Side-chain replacements in a minibinder for Cas6/Cse3/CasE

The target is the type I-E CRISPR-associated protein Cas6/Cse3/CasE from Actinomycetes.

Target sequence: MYLTRMYLNPARRGTAFLLASPQRMHAAVLSSFPPDSDLVTDEGRVLWRVDRDGPKATLFVSSPVPPDLTHVVEQAGWPAADNGWQTADTSRFMSRLSDGQRWRFRLTANPTYLKKPDNQDDGPVRWKPTAHVTLGFQEAWLQEKSKRLGFQITNNSLDVPSLAIVNRKKISFDRRTDSGSHRVSLAMATYDGELEVTDRDELQYALGHGIGRAKGYGCGLMTLAAP

Starting binder sequence: SKDKKDFNSAIDLFNKMIDVAEDPKGTLKEQKKLFKEFLKYYKKLKKKGAFPKELSELFIDAARVYNKFFFTRGPKGGYSYLDEQFAKNRLNN

Computed backbone of the complex, before any changes:
């Protein structure tokens, strides 16, 4: 599996065009591979995520073969500068995963519950005697998923789970059906946390194939970092 | 009552944690100190069984403020930390 990083140019119209629509970004990512490439293998599939920090935006792509992002750089990067992306073979990293290891992680996912997510503020708020139920469901979703994905969320030294939702986004679009057009909403949550590996094969599978739904909308790519 | 005063002290500490989170110069050291002091009141009230529903909700909110601050504003948090780890992994491969 290969992990690729590309910095997006915040001053370009092409960047705004791609960031406005996950479907546009997905098409741009898929166009980075030859038409006859095997994009789904036993090791994984194409996954992508956009990380944002104010005006800064970074595209990450996980794929069975290295992408050629030349078209994306021409549209949304710095085409006159140095190479606009970097790709690494993650095979050595994956081979070194072992049970009991601790990692920092980031994941953007589409948590699914019986109740639709509301428009809760993801920033700090003055305390009131009311609870934000949607954040609780989204946190619990990942904690429950981890049981079958070869990891567990660890507690910090204060006996609190090392997990935060650091960003939330809702996308809405119309879907055409036989009965007419329907408005569809997808909630996305970005998780930062600390995990312990409980089954390295299950975790490797999850890293390559993605976690949860909405992979065409930039969900499911978990990345690991040193603690 | 004493329990009400202790609960109000826990609320005051939570609000100070919010002030640190909203301050661009706020630090993880400050946030950790405030959360540790909050936990002293929390443990005392929990042992007494005081305000069990409200206390549980307050704890969850305080833990979320601390954790979000840890992962976004701490020395190993946010965009810069993950970008450095990505670069290191590429240099080693």
């Amino acid at each position: 599996m290969y992990l690729t990083r590309m910095y997006l140019n915040p001053a370009r119209r092409g960047t705004a065009f791609l960031l406005a629509s996950p479907q546009r970004m997905h098409a741009a990512v898929l166009s980075s591979f030859p038409p006859d490439s095997d994009l789904v293998t036993d090791e994984g599939r194409v996954l992508w995520r956009v990380d944002r920090d104010g005006p800064k935006a970074t595209l990450f792509v996980s794929s069975p073969v290295p992408p050629d992002l030349t078209h994306v750089v021409e549209q949304a990067g710095w085409p006159a500068a140095d190479n606009g992306w970097q790709t690494a073979d993650t095979s050595r990293f994956m081979s070194r995963l072992s049970d009991g290891q601790r990692w920092r992680f980031r994941l953007t996912a589409n948590p699914t519950y019986l109740k639709k997510p509301d428009n809760q503020d993801d920033g700090p708020v003055r305390w009131k005697p009311t609870a934000h139920v949607t954040l609780g469901f989204q946190e619990a979703w990942l904690q429950e998923k981890s049981k079958r994905l070869g990891f567990q969320i660890t507690n910090n030294s204060l006996d609190v789970p090392s997990l935060a939702i650091v960003n939330r986004k809702k996308i809405s679009f119309d879907r055409r059906t036989d009965s007419g057009s329907h408005r569809v909403s997808l909630a996305m949550a970005t998780y930062d946390g600390e995990l312990e590996v409980t089954d390295r094969d299950e975790l490797q599978y999850a890293l390559g194939h993605g976690i949860g739904r909405a992979k065409g909308y930039g969900c499911g790519l978990m990345t690991l970092a040193a603690p | 009552s004493k329990d009400k005063k202790d609960f109000n002290s826990a609320i005051d500490l939570f609000n100070k944690m919010i002030d640190v989170a909203e301050d661009p110069k706020g630090t993880l050291k400050e946030q950790k100190k405030l959360f540790k002091e909050f936990l002293k009141y929390y443990k005392k009230l929990k042992k007494k069984g005081a305000f069990p529903k409200e206390l549980s909700e307050l704890f969850i909110d305080a833990a979320r403020v601390y954790n979000k601050f840890f992962f976004t504003r701490g020395p190993k948090g946010g965009y810069s930390y993950l970008d450095e780890q990505f670069a290191k992994n590429r240099l080693n491969n």

All structures and binding outcomes here are computer predictions rather than measurements.

1. In the starting design, our first baseline, R64 on helix 3 rests against target L135 and forms a salt bridge with target E139. Does the R64N design lose affinity? No, it is predicted to gain affinity. Asparagine gives up the salt bridge but keeps target L135, meets A164 and hydrogen-bonds to the backbone of I165. A short polar side chain may fit this spot better than a long charged one. This design becomes the baseline.

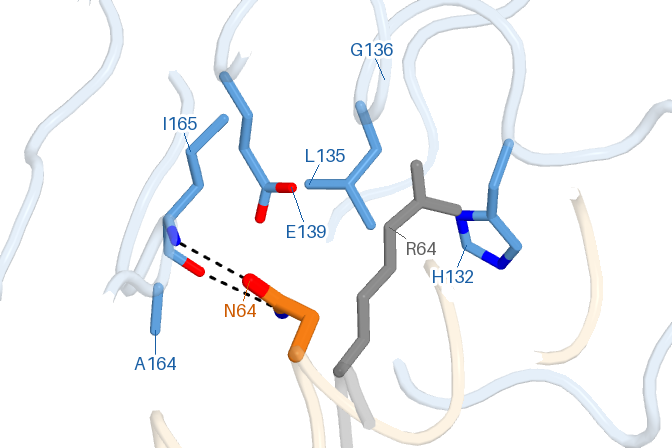
R64N near target L135, E139, A164 and I165, with the old side chain gray, the new one orange and target residues blue. In every panel, a dashed line is a polar contact in that particular model; the discussion ignores those that don't recur across predictions.

2. Suppose F35L were introduced into helix 2, where the phenylalanine lies against target L158 and V160. What would happen to binding? Probably little change at all. Leucine reaches only target L158, which suggests that a smaller hydrophobic residue covers enough of this patch. The baseline keeps F35.

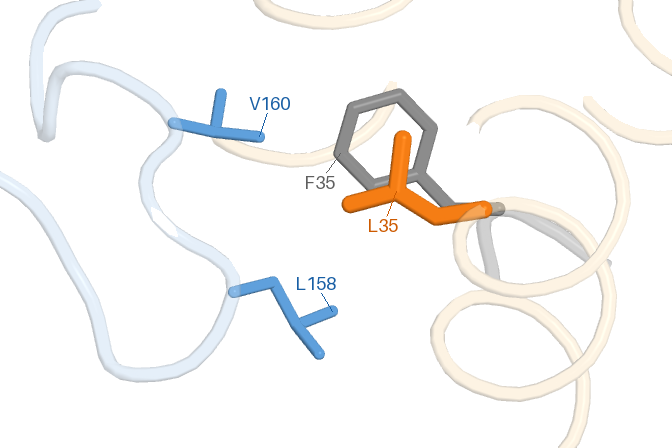
F35L beside target L158 and V160.

3. Binder F59, on helix 3, also touches target V160. How does F59Y alter the way the binder recognises the target? Predicted recognition is essentially unchanged. Tyrosine only grazes target V160 and P161, and its added hydroxyl appears to find no useful partner. F59 stays.

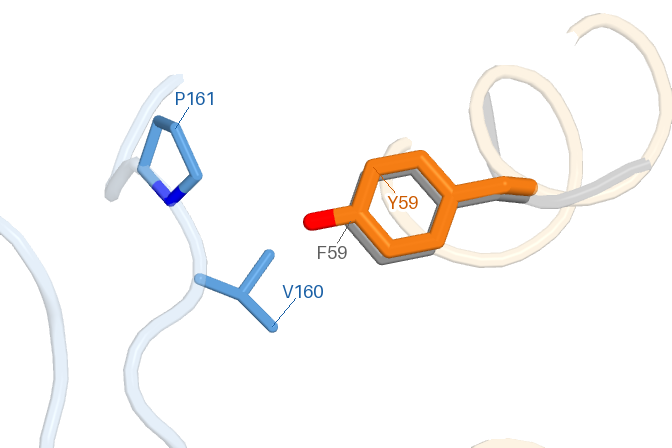
F59Y beside target V160 and P161.

4. Binder G78 sits in the loop before helix 4 and has no lasting contact with the target. Does G78Q strengthen or weaken the complex? In the model it does neither. Glutamine finds no steady partner either, so the loop seems to accept a side chain here without profiting from it. The baseline retains glycine.

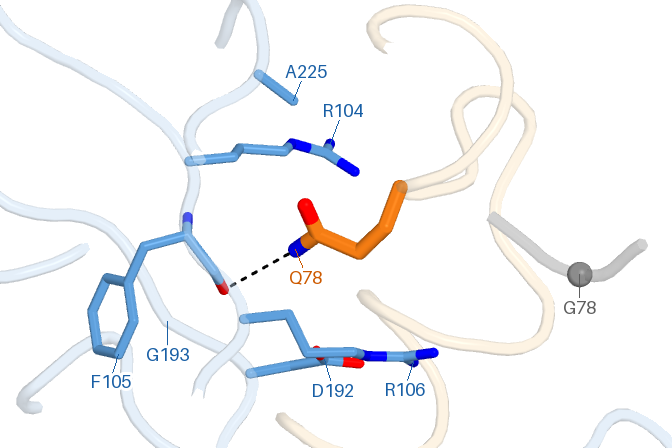
G78Q, with the old binder laid onto the new pose, near target R104, R106 and D192.

5. On helix 2, K36 leans on target L158. Can you tell whether K36E damages the interface? Binding likely holds. Glutamate touches the same leucine, so the contact probably depends on the side chain's carbon stem more than on its charge. The replacement is not carried forward.

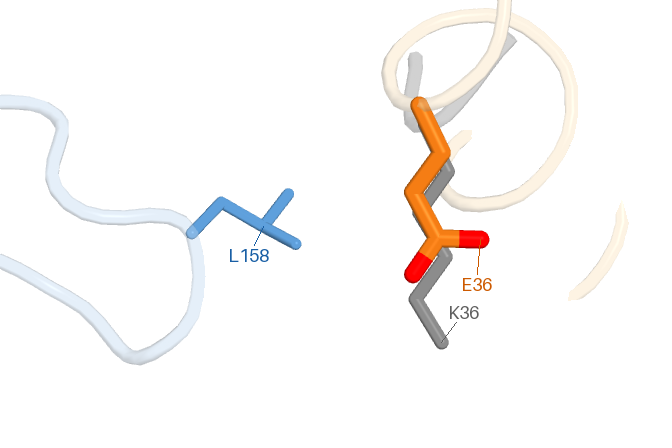
K36E beside target L158.

6. The next design combines D61T, Y66F and F71L on helix 3. In the baseline, D61 hydrogen-bonds to target W127 and touches H132, Y66 meets target L158, and F71 lies against target R104, S162, D192 and G193. Does this design lose affinity? Yes, the predicted loss is large, and the baseline stands.

The binder shifts its position. T61 bonds to target H132 instead of W127, F66 only brushes the target, and L71 keeps a backbone hydrogen bond to target R104 but covers just D192 and G193. Losing the broad ring at 71 is a plausible cause, though any of the replacements could contribute.

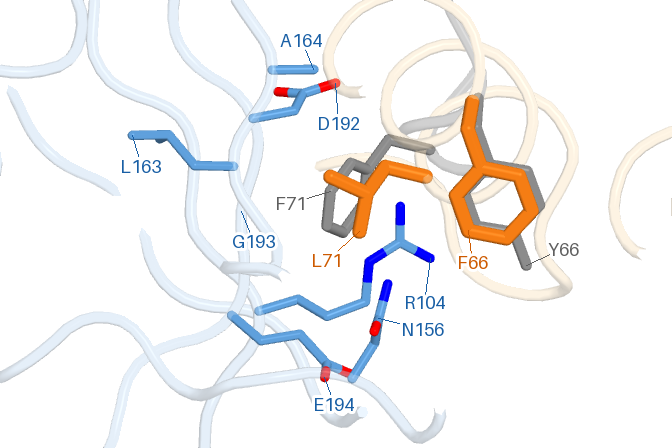
F71L and Y66F among target R104, N156, D192 and G193.

7. On helix 1, N15 grazes target R126 and I18 touches target P124. On helix 3, N67 hydrogen-bonds to target N156 and the backbone of P161 and L163. Suppose N15D, I18K and N67W were introduced together. What would happen to binding? It would probably weaken sharply.

Of those hydrogen bonds, W67 keeps only the one to target P161. The binder moves, D15 and K18 have no steady partners, and helix 1 lets go of target W127. The bulky tryptophan may disrupt a close polar fit, but its effect cannot be separated from the helix 1 changes. None is kept.

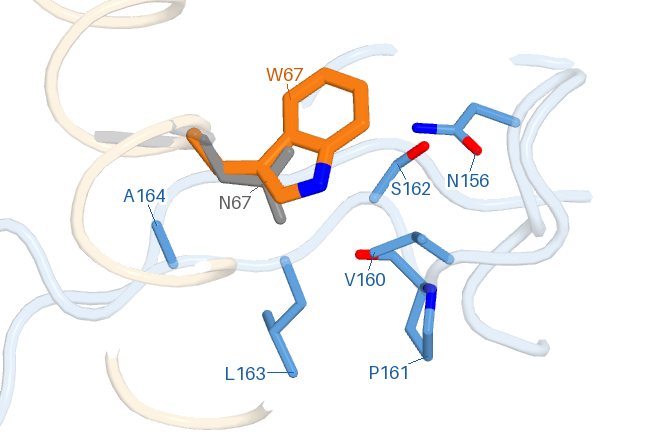
N67W near target N156, P161 and L163.

8. Binder L58, on helix 3, rests on target W127. How does L58M alter recognition? It stays about the same in the prediction. Methionine makes no steady contact with the target, which suggests that this particular contact with the tryptophan is dispensable. The baseline keeps L58.

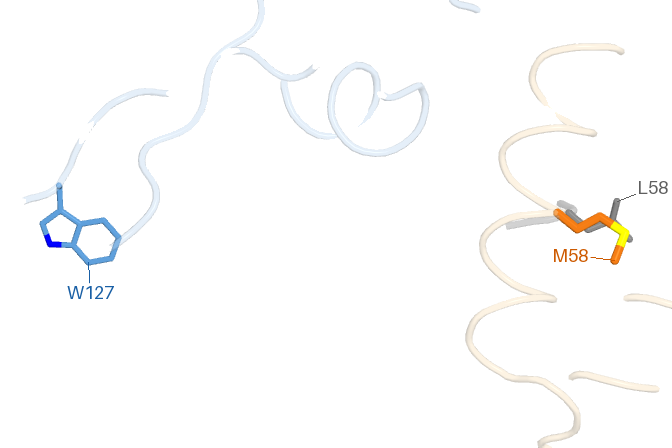
L58M beside target W127.

9. On helix 4, Y79 skims target D53 and A87 has no steady partner. In the following loop, binder N89 touches target D89 and T90 and hydrogen-bonds to the backbone of target D89 and F93. Do Y79A, A87D and N89G together strengthen or weaken the complex? They are predicted to strengthen it.

The binder settles differently, with A79 against target D53 and K56 and its backbone hydrogen-bonded to D53. D87 forms a salt bridge with target R5, while G89 gives up the asparagine's contacts. The small alanine may permit a closer approach, the acid may add attraction, and glycine may let the tail bend, but none is tested alone. All three join R64N in the new baseline.

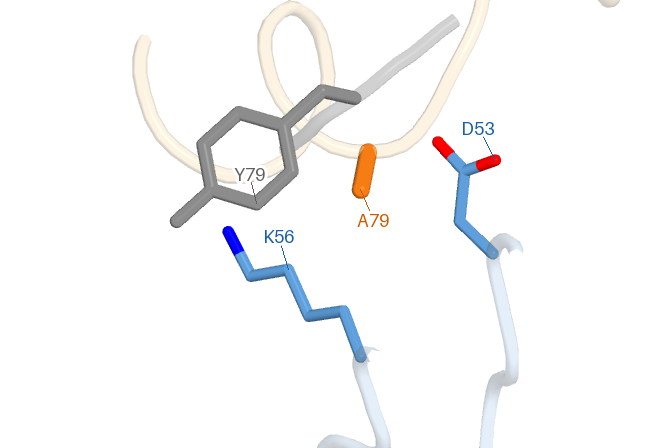
Y79A beside target D53 and K56.

10. On helix 3, F71 now covers target R104, S162 and D192 through E194, and T72 touches target V166. In the tail, L91 nestles against target L3, F60 and T223. Would you expect F71I, T72S and L91M to damage the interface? Yes, binding likely suffers greatly.

I71 touches only target D192 and loses the backbone hydrogen bond to R104, while S72 and M91 hold no steady contacts. Each replacement looks chemically mild, so the combined result suggests that side-chain shape matters at one or more of these sites. The baseline is unchanged.

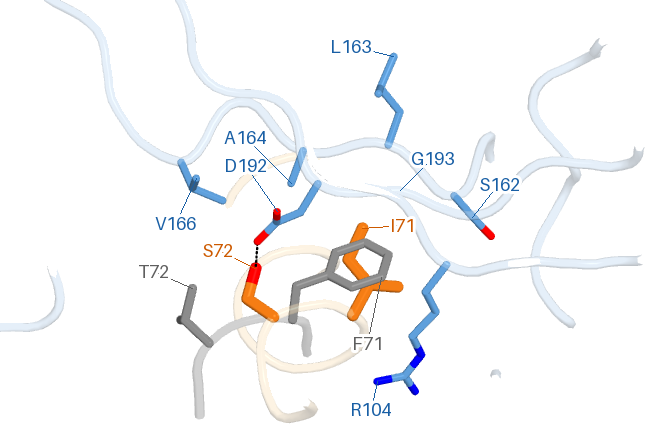
F71I and T72S near target R104, V166 and D192.

11. Consider F35R, G77Y and L91G. F35 on helix 2 covers target L158 and V160, loop residue G77 brushes target R104, and L91 in the tail meets target L3, F60 and T223. Does this design lose affinity? Yes, predicted affinity falls steeply.

The model cannot place the binder reliably, so there are no new contacts to explain the result. Putting a charge on a hydrophobic patch, crowding a loop and removing the leucine side chain are all possible causes. The design is set aside.

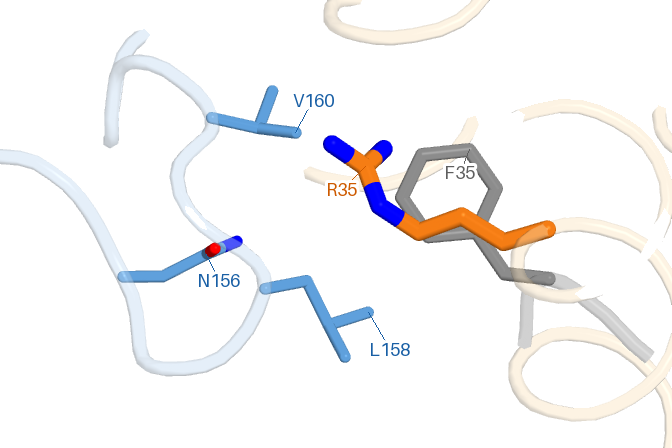
F35R near target N156, L158 and V160.

12. Suppose E54M were introduced into helix 3, where the glutamate only just reaches target W127. What would happen to binding? Probably very little. Methionine lies against target G123 and W127, and helix 1 gains contacts with target R126 and W127. Extra contact with this target loop apparently adds little, and E54 stays.

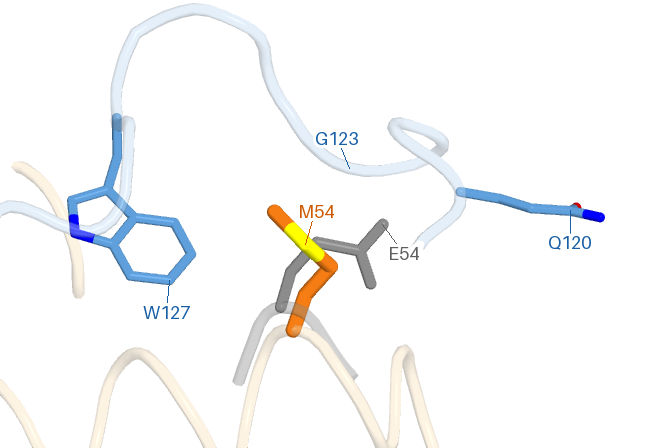
E54M near target Q120, G123 and W127.

13. Binder L82, on helix 4, touches target R106. How does L82W affect recognition of the target? Modelled recognition is much the same. Tryptophan spreads across target R104, F105, R106 and A225, but binder N92 loses its contacts with target M222, T223 and L224. The gain and the loss may cancel. The baseline retains L82.

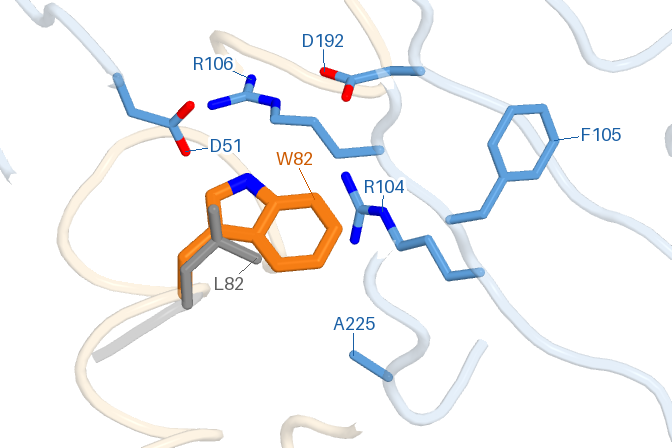
L82W among target R104, F105, R106 and A225.

14. On helix 3, D61 hydrogen-bonds to target W127. Does D61L strengthen or weaken the complex? Neither, according to the prediction. Leucine trades the hydrogen bond for packing against target W127, A131 and H132. That bond therefore seems replaceable, and its loss alone is unlikely to explain design 6. D61 stays.

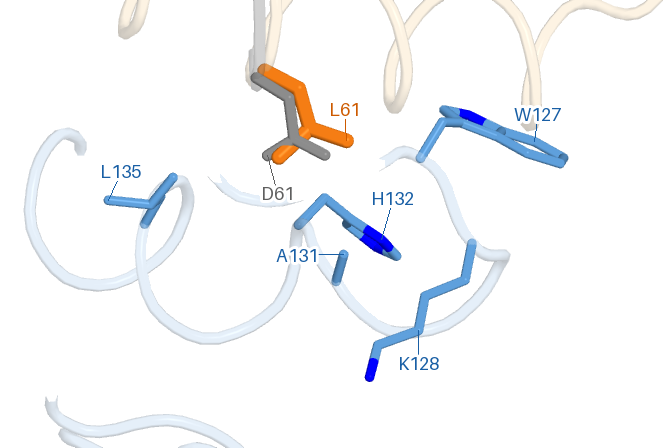
D61L near target W127, A131 and H132.

15. F7 on helix 1 has no steady partner, and F70 on helix 3 grazes target E194. Loop residue K76 hydrogen-bonds to the backbone of target P227 and, through its own backbone, to target R104. Can you tell whether F7S, F70R and K76F damage the interface? Binding likely suffers.

R70 gains a hydrogen bond to target S162 and a salt bridge with E194, but F76 keeps only the bond to target R104, and S7 remains unengaged. Losing target P227 may outweigh the gains, or the removed phenylalanines may have supported the binder's own fold. The baseline stands.

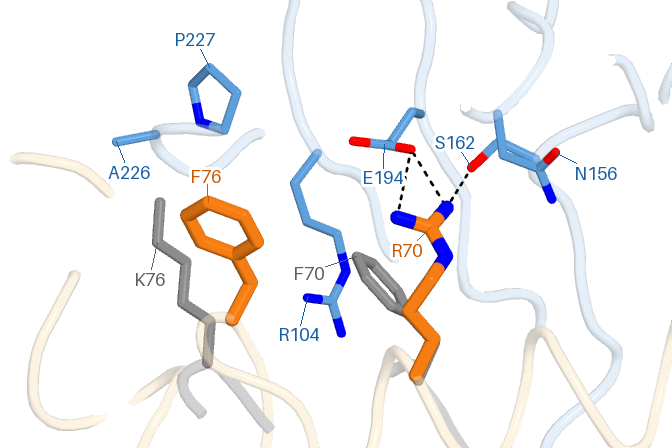
K76F and F70R near target R104, S162, E194 and P227.

16. Now take F59K, D83E and N92K. F59 on helix 3 touches target V160, and D83 on helix 4 forms salt bridges with target R5 and K56 and a hydrogen bond with Y7. In the tail, N92 meets target F93 and T223 and bonds to the backbone of M222 and L224. Does this design lose affinity? Yes, affinity is predicted to drop.

K59 scarcely reaches target V160, and E83 loses the salt bridge with target R5 while keeping K56 and Y7. K92 retains target F93 and a backbone-to-backbone bond with L224, but lacks the asparagine's side-chain hydrogen bonds. Poorer hydrophobic cover and mismatched polar reach may both contribute. None of these replacements is kept.

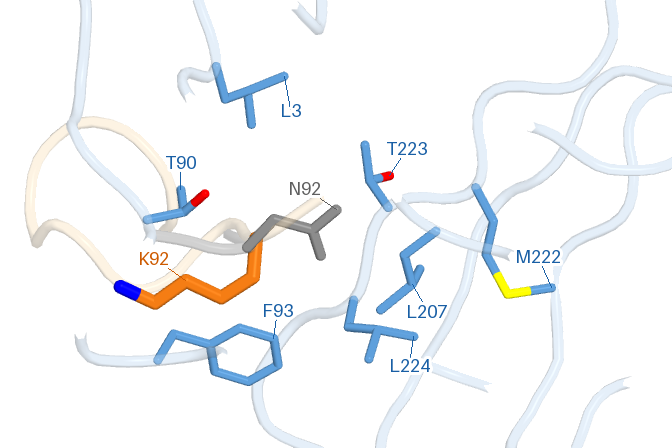
N92K near target F93, M222, T223 and L224.

17. On helix 3, N64 bonds to the backbone of target I165, and N67 to target N156 and the backbone of P161 and L163. On helix 4, Y81 rests on target R104 and bonds to the backbone of A226. Suppose N64I, N67Y and Y81V were introduced. What would happen to binding? It would probably become far weaker.

No trustworthy arrangement of the complex emerges, so the reason is uncertain. Isoleucine and valine cannot make side-chain hydrogen bonds, and tyrosine may be too large for the asparagine's place. The baseline is kept.

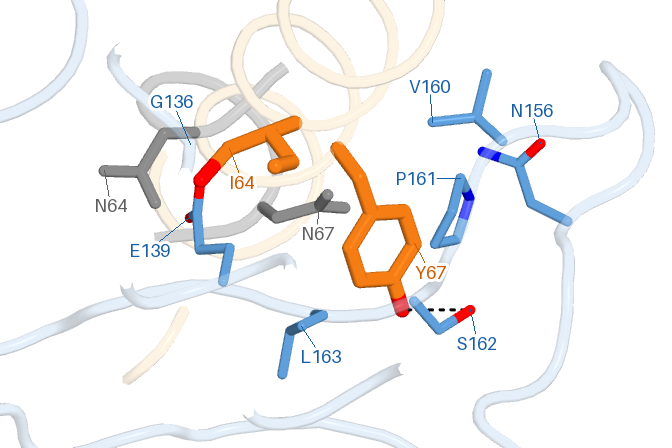
N67Y and N64I near target E139, N156, P161 and L163.

The best design overall is design 9, which carries R64N, Y79A, A87D and N89G. It is predicted to bind far better than the start, and its interface is modelled with confidence.

Final binder sequence: SKDKKDFNSAIDLFNKMIDVAEDPKGTLKEQKKLFKEFLKYYKKLKKKGAFPKELSELFIDAANVYNKFFFTRGPKGGASYLDEQFDKGRLNN

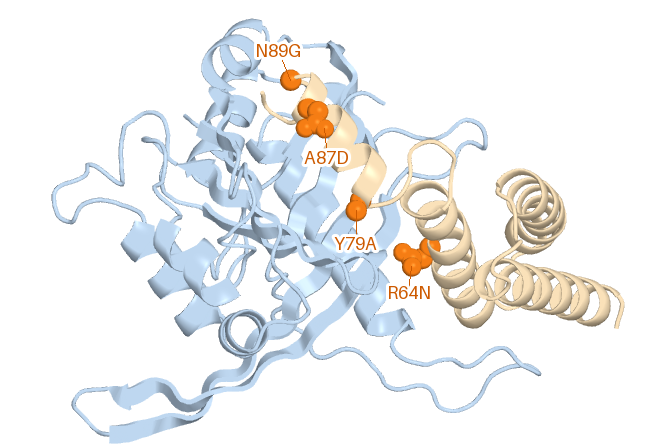
The whole final complex, with the target pale blue, the binder pale orange and the side chains that differ from the start as orange spheres.

What does this target want from a binder? On helix 3, the predictions favor asparagines at 64 and 67, which hydrogen-bond to the target backbone from P161 to I165, and a phenylalanine at 71 against target R104 and D192 through E194. Further along, they favor K76 reaching target P227, a small residue at 79, Y81 beside target R104, and aspartates at 83 and 87 paired with target R5. In the tail, the preferred design has glycine at 89, leucine at 91 against target L3 and F60, and asparagine at 92 bonded to the target backbone. Of these preferences, only asparagine at 64 is isolated by a single replacement; the rest are inferred from grouped changes and contacts.

The patch at target L158 and V160 accepts phenylalanine or leucine at binder position 35 and phenylalanine or tyrosine at 59, whereas designs that include a positive charge at either fare worse. Binder positions 36, 54, 58, 61, 78 and 82 tolerate the replacements tried, with no predicted benefit even when contacts are added. The predictions favor avoiding bulky rings at 67, smaller aliphatic residues at 71, and combinations that strip away the packing of L91 or the polar contacts of K76, D83 and N92.